Scientist: The target is a STAS/SEC14 domain-containing protein from Rhodocyclales.

Target sequence: MSYEIIWEPRGVVKRYFGHVTSADMVQSVTDVEGNPRFDDLRYVINDFLAIDDISSSQKDVDDISVLDKGASFTNPQIRIAVVTISPDVTALATAYAESSMNAYPTKIFASLSEARSWLDAPEQA

Starting minibinder sequence: MSEERLKKLEKILELLRDGPDEGLIRAFIRIMEWIDEKEKDNDEEEILSILEAFIQYLKFRRKNRR

Modelled complex:
Amino acid sequence: MSYEIIWEPRGVVKRYFGHVTSADMVQSVTDVEGNPRFDDLRYVINDFLAIDDISSSQKDVDDISVLDKGASFTNPQIRIAVVTISPDVTALATAYAESSMNAYPTKIFASLSEARSWLDAPEQA
Amino acid sequence: MSEERLKKLEKILELLRDGPDEGLIRAFIRIMEWIDEKEKDNDEEEILSILEAFIQYLKFRRKNRR
């Protein structure tokens, strides 16, 4: 397993490390969505700063988007921050953010500090 | 309503039969409201896709919760 889940009062941090696979990404999504604390979440931080690499595809983005859309009906108030300097992760996160199935506002940041600044700001619209 | 949409709605109701909590009831209301909105766009394929996604979510939720 190449991630850890750190629960916070209103959100969750997923810290990824090492070689991150498609199965790791899907499992991290189902771990959070299956937890009763999901119902009250307001943000997910996906921290990829410690990874060695990621193997994932457009199909994996589509699969995760579908899972998130289905879950969003129980909690439509989540924002997703992706923290990365990896071009590969940036491409996948951008595809997710631009997906027609996208359930949640999604933004990409080079640092955790910037992501937290966005999450502290009120959502307009 | 298409036969396939009715089948997916029946599956959702089956998954909720064992006493859904308030959150699942609200989710069902939201998805029905979302479907009503999407009817304006004649987007049956998207409706079916999202109904299937909700079915998969309910299965995940049931598996990982009591």

Colleague: All structures and effects on binding here are computed, with nothing measured in an assay.

Scientist: What does S49R, in the binder's third helix, do?

Colleague: It gives a far better predicted binder, which becomes the running best. Serine has no stable partner, whereas arginine forms salt bridges with target D62 and D63 and rests against V66. Its length and positive charge probably suit that acidic pair.

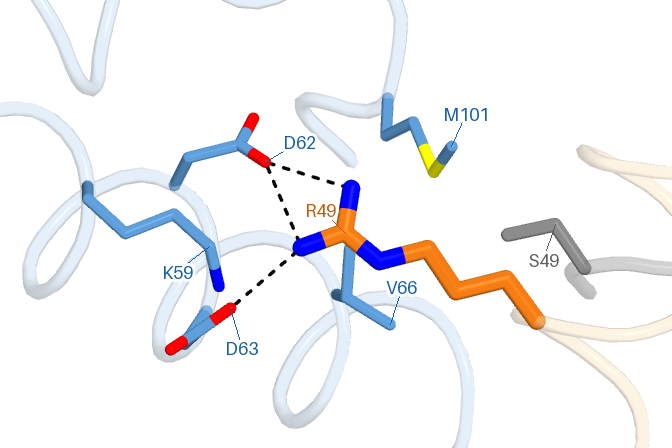
S49R near target D62, D63 and V66, with the old side chain gray, the new one orange and target residues blue. Only one of the repeated predictions is pictured each time, with dashes for its possible hydrogen bonds; a bond that most other predictions lack is treated as absent in the text.

Scientist: With R49 in place, what about R61Q, further along that helix?

Colleague: The predicted effect is strongly negative. A salt bridge to target D39 gives way to hydrogen bonds with the backbone of E33 and N35. The binder shifts, and its R65 loses a hydrogen bond to target N35. Neutral hydrogen bonds seem a poor substitute for the charge pair.

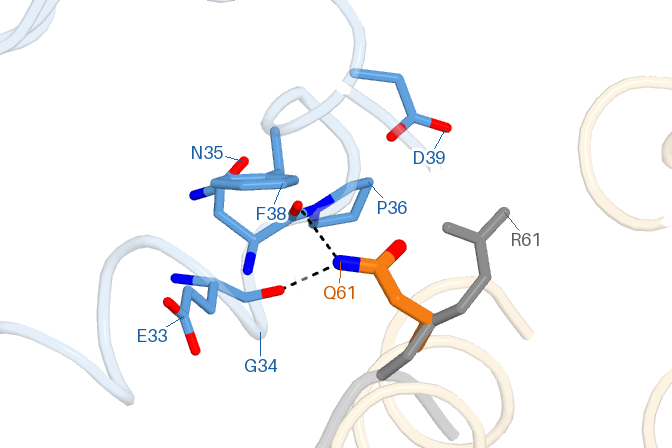
R61Q near target E33, N35 and D39.

Scientist: And Y57E, one turn earlier?

Colleague: That candidate is a far poorer predicted binder. Glutamate keeps the hydrogen bond to target T74 but gives up tyrosine's packing against E33, F38, A71 and T74. Binder I50 and F54 also leave target F73. The target's nearby acids may repel the added charge.

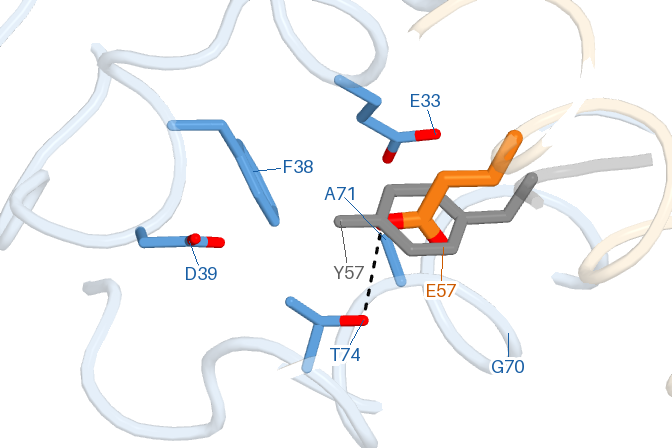
Y57E among target E33, F38, A71 and T74.

Scientist: How does F54W, in the same helix, fare?

Colleague: It is predicted to be damaging. Phenylalanine touches target F73, while tryptophan meets G70 instead, and binder I50 loses target V66. Perhaps the larger ring cannot reproduce the aromatic pairing.

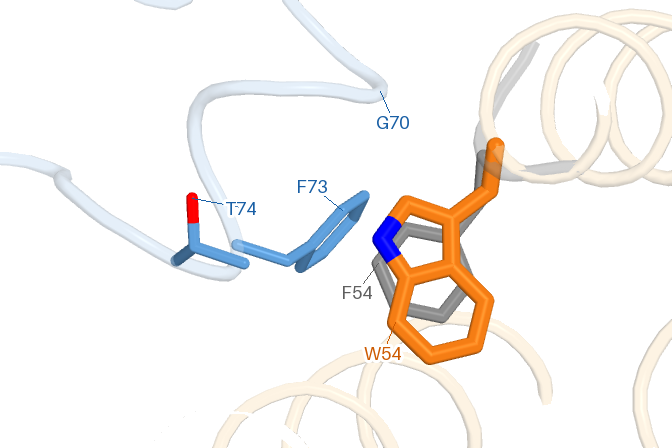
F54W beside target G70 and F73.

Scientist: What happens with R65I, at that helix's end?

Colleague: Predicted binding is much poorer. Arginine forms a salt bridge with target D39, lies against P36 and hydrogen-bonds to the backbone of G34 and N35. Isoleucine, shorter and nonpolar, holds none of these contacts.

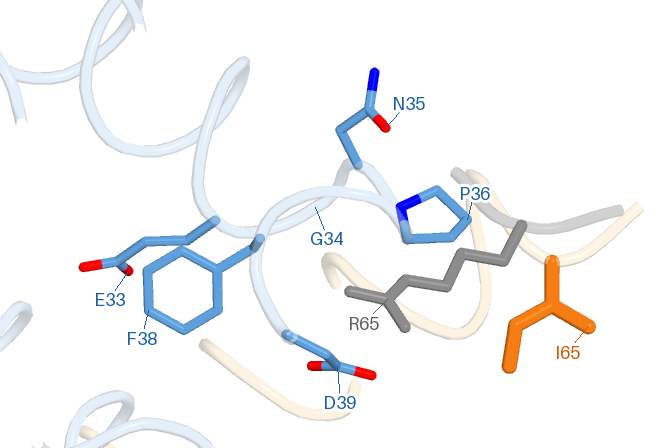
R65I near target G34, N35, P36 and D39.

Scientist: Suppose R49Y, R61H and R65Y come together.

Colleague: The combination is predicted to be very damaging. It removes the arginines that pair with target D62, D63 and D39, a plausible cause. This candidate cannot be placed reliably on the target, so its contacts are unknown, and no single edit can be blamed.

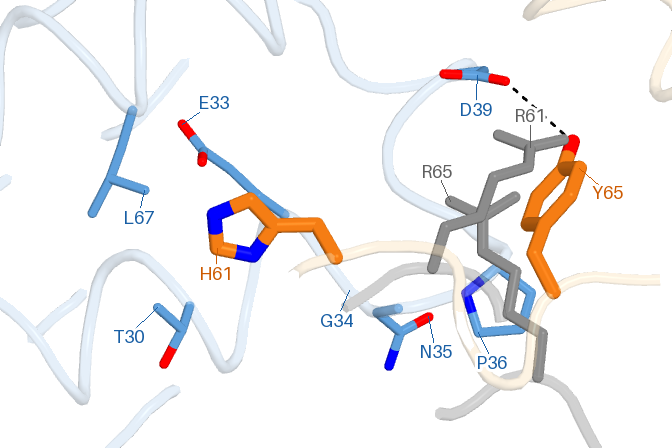
R65Y and R61H with target N35, P36 and D39.

Scientist: What about R30W and I31V in the second helix, with I50M in the third?

Colleague: Their joint predicted effect is strongly negative. All three original residues touch target F73, and binder R30 also hydrogen-bonds to its backbone. Disturbing that cluster may be the problem, but the new arrangement is too uncertain to interpret.

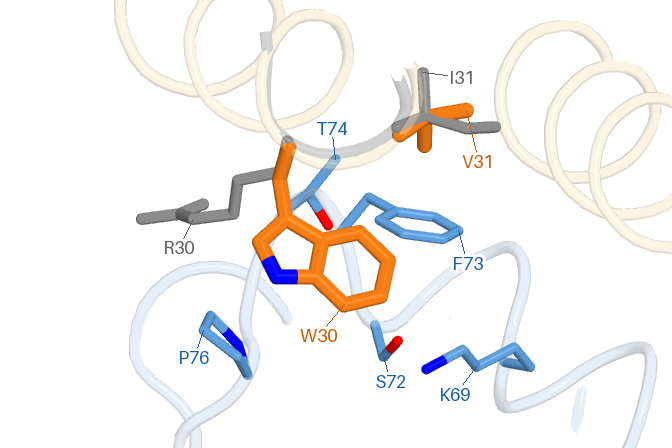
R30W and I31V, laid onto the earlier design's pose, near target F73 and P76.

Scientist: And A53K, in the third helix?

Colleague: It makes a much poorer predicted binder. Alanine touches only target V66, while lysine also reaches D63 and L67. However, binder A27 loses target T74, and binder R30 loses target P76 and its hydrogen bond to F73. Accommodating the long side chain may loosen the second helix's hold.

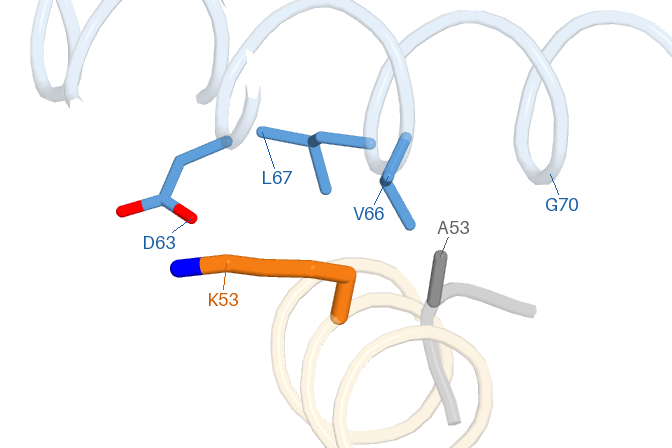
A53K beside target D63, V66 and L67.

Scientist: What does I31L do in the second helix?

Colleague: It is predicted to be advantageous, and joins S49R in the running best. Both isomers contact target F73, but with leucine present, binder W34 also reaches target M101. Moving the side chain's branch point may let this hydrophobic cluster settle more comfortably.

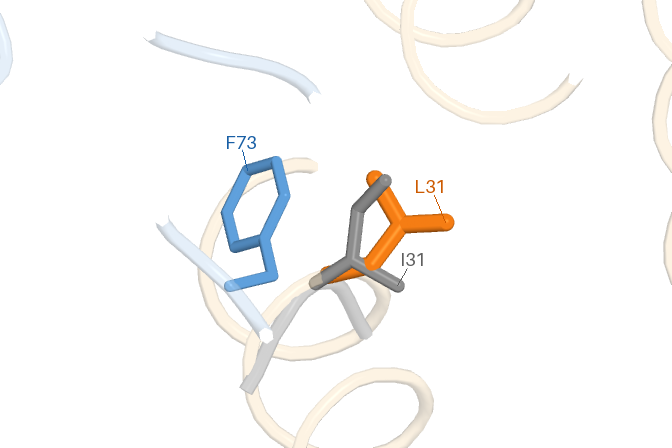
I31L beside target F73.

Scientist: How about E14R, in the first helix?

Colleague: The charge reversal is predicted to be tolerated, with no clear gain, so it is not kept. Neither residue engages the target steadily. Binder W34 loses target M101 at no evident cost, so that contact alone may not explain the benefit of I31L.

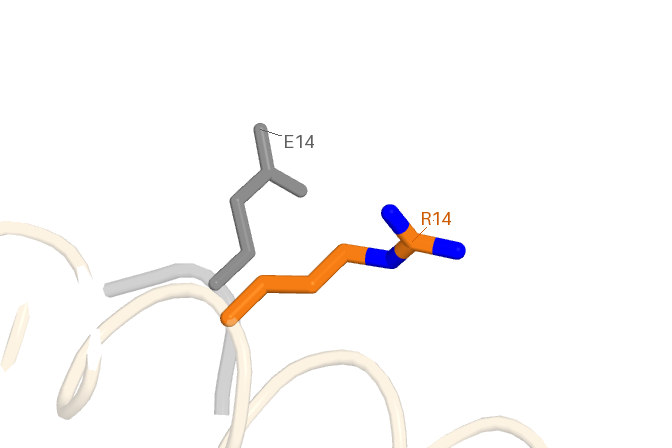
E14R, with no target residue close enough to draw.

Scientist: Back at binder position 57, what does Y57K do?

Colleague: The predicted effect is negative. Lysine still lies against target F38 and A71 and hydrogen-bonds to the E33 backbone, but loses T74. Binder R65 also loses its hydrogen bond to target N35. A charged tip may be awkward in this partly nonpolar site.

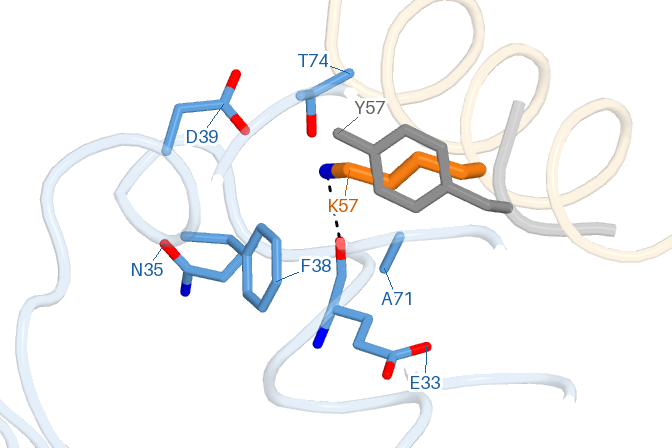
Y57K among target E33, F38, A71 and T74.

Scientist: And F54L?

Colleague: This is a poorer predicted binder. Like tryptophan, leucine trades target F73 for G70. With both a larger and a smaller side chain losing that contact, phenylalanine's shape appears to matter beyond its hydrophobicity.

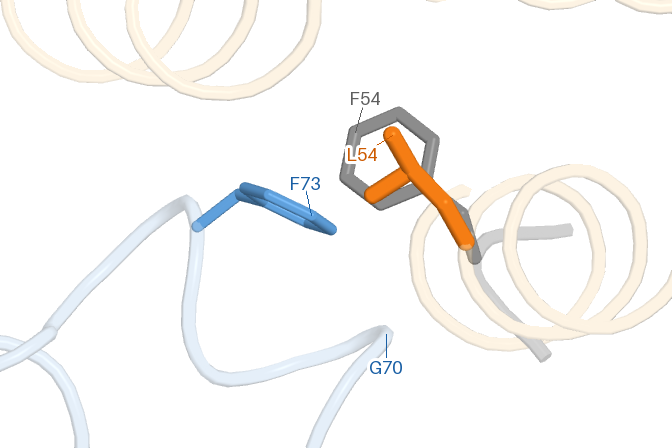
F54L beside target G70 and F73.

Scientist: What comes of E46V, early in the third helix?

Colleague: The predicted effect is neutral, and the running best stands. Glutamate only grazes target M101, whereas valine sits against it. Binder W34 loses that same methionine, so the changes may cancel.

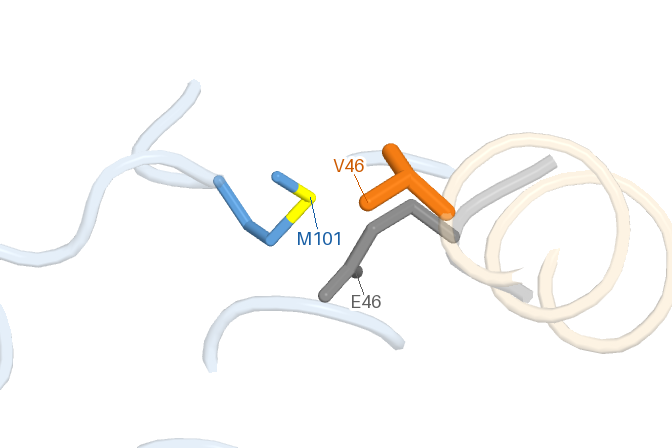
E46V beside target M101.

Scientist: What about Y57Q?

Colleague: It is predicted to be tolerated, about level with tyrosine, and is not carried forward. Glutamine keeps target A71 and hydrogen-bonds to the E33 backbone, but loses F38 and T74. Binder R61 gains a hydrogen bond to target T74, possibly compensating. A ring therefore seems optional here.

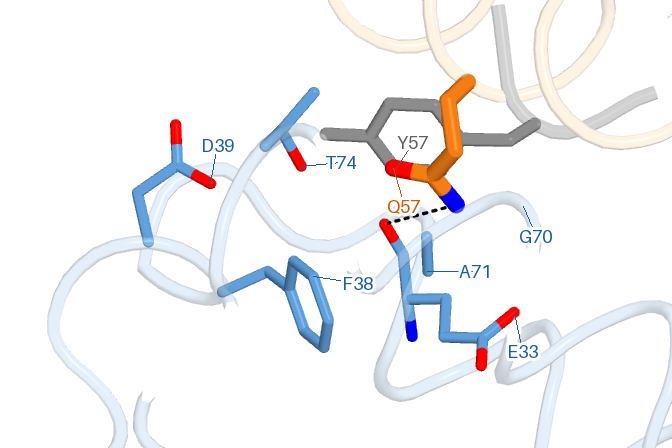
Y57Q among target E33, F38, A71 and T74.

Scientist: How does A53L turn out?

Colleague: The edit is predicted to be severely damaging. Leucine touches target V66 as alanine does, but binder I50 loses that valine and binder R49 loses its salt bridge to target D62. Together with A53K, this suggests there is little room here.

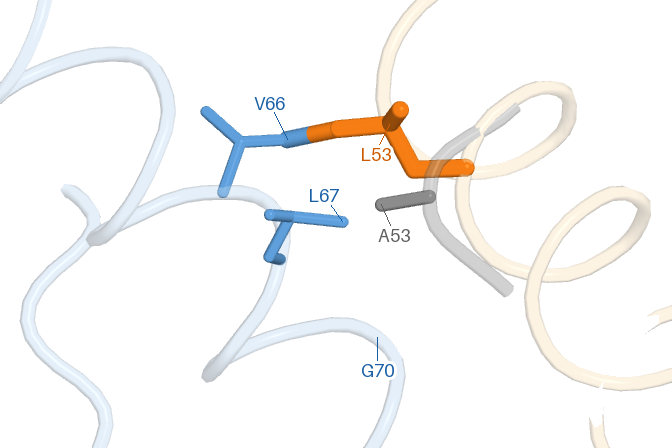
A53L beside target V66, L67 and G70.

Scientist: Take A27T and R30W in the second helix, together with Y57M.

Colleague: The result is a far poorer predicted binder. Threonine takes over arginine's hydrogen bond to the target F73 backbone but lacks alanine's contact with T74. Tryptophan retains only target P76, and methionine keeps E33 and A71 while losing F38 and T74. The cost cannot be divided among the edits.

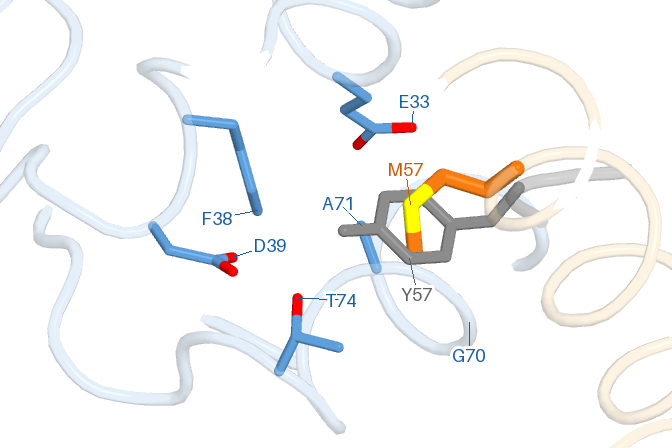
Y57M among target E33, F38, A71 and T74.

Scientist: And I50F, in the third helix?

Colleague: Its predicted effect is large and negative. Phenylalanine keeps target K69, F73 and M101 but exchanges V66 for G70, while binder Y57 loses target F38. The rigid ring may fit poorly enough to disturb contacts further along the helix.

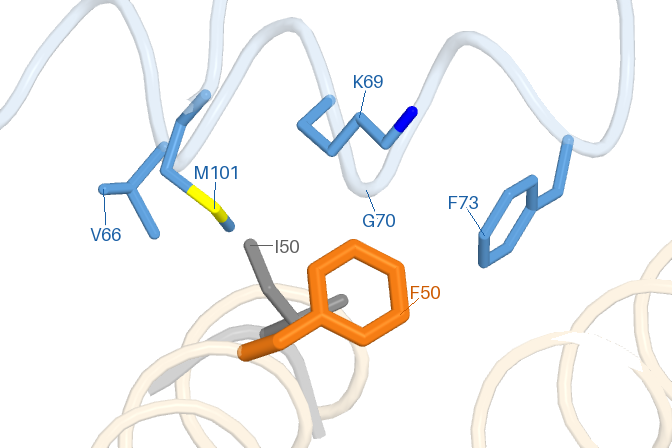
I50F among target V66, K69, G70, F73 and M101.

Scientist: What about Y57H and F60I, with R66Q in the binder's tail?

Colleague: This candidate is a better predicted binder and becomes the running best. Histidine preserves tyrosine's contacts, including the hydrogen bond to target T74. Isoleucine gives up target T30 and just brushes G34, while binder position 66 has no lasting partner either way. Binder N64 and R65 gain hydrogen bonds to the backbone of target G34 and P36, respectively. These may help, though no edit can be credited separately.

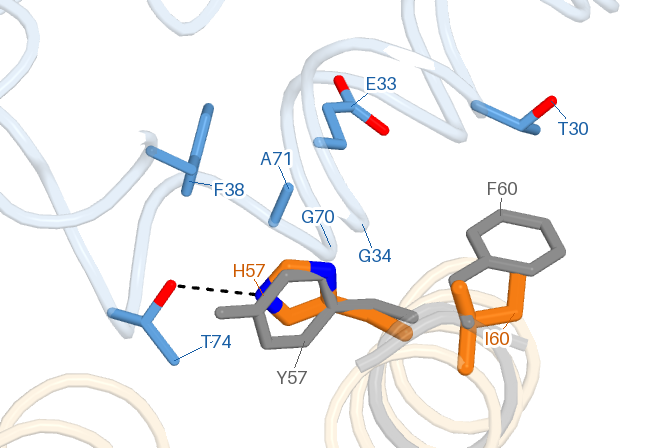
Y57H and F60I near target T30, G34, F38 and T74.

Scientist: Which design is best overall?

Colleague: That one, carrying I31L, S49R, Y57H, F60I and R66Q. It is a far better predicted binder than the start, with a confidently modelled interface.

Final sequence: MSEERLKKLEKILELLRDGPDEGLIRAFIRLMEWIDEKEKDNDEEEILRILEAFIQHLKIRRKNRQ

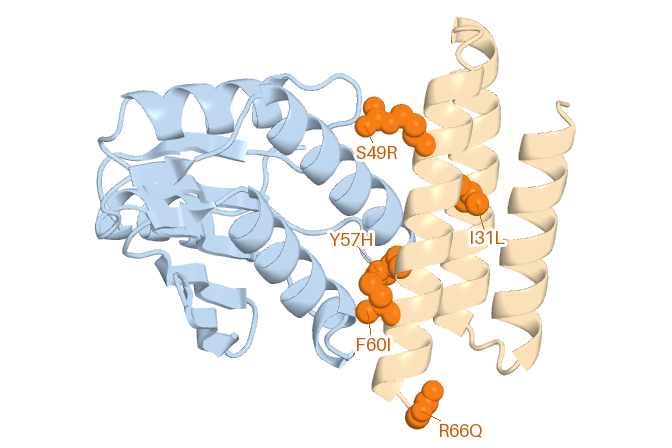
The final complex, with the target pale blue, the binder pale orange and side chains that differ from the start as orange spheres.

Scientist: So what does this target want from a binder?

Colleague: The predictions favor a hydrophobic centre flanked by salt bridges. Binder A27, R30, L31, W34, I50 and F54 surround target F73, with leucine preferred to isoleucine at 31, isoleucine to phenylalanine at 50, and phenylalanine to tryptophan or leucine at 54. Binder R49 pairs with target D62 and D63, and binder R61 and R65 with target D39. Binder position 53 does best as a small alanine, and 57 as an uncharged, hydrogen-bonding residue such as tyrosine, glutamine or, in combination, histidine.

They argue against bulk at 53, charge at 57, especially negative charge, and replacing the arginines that meet the target's acidic patches.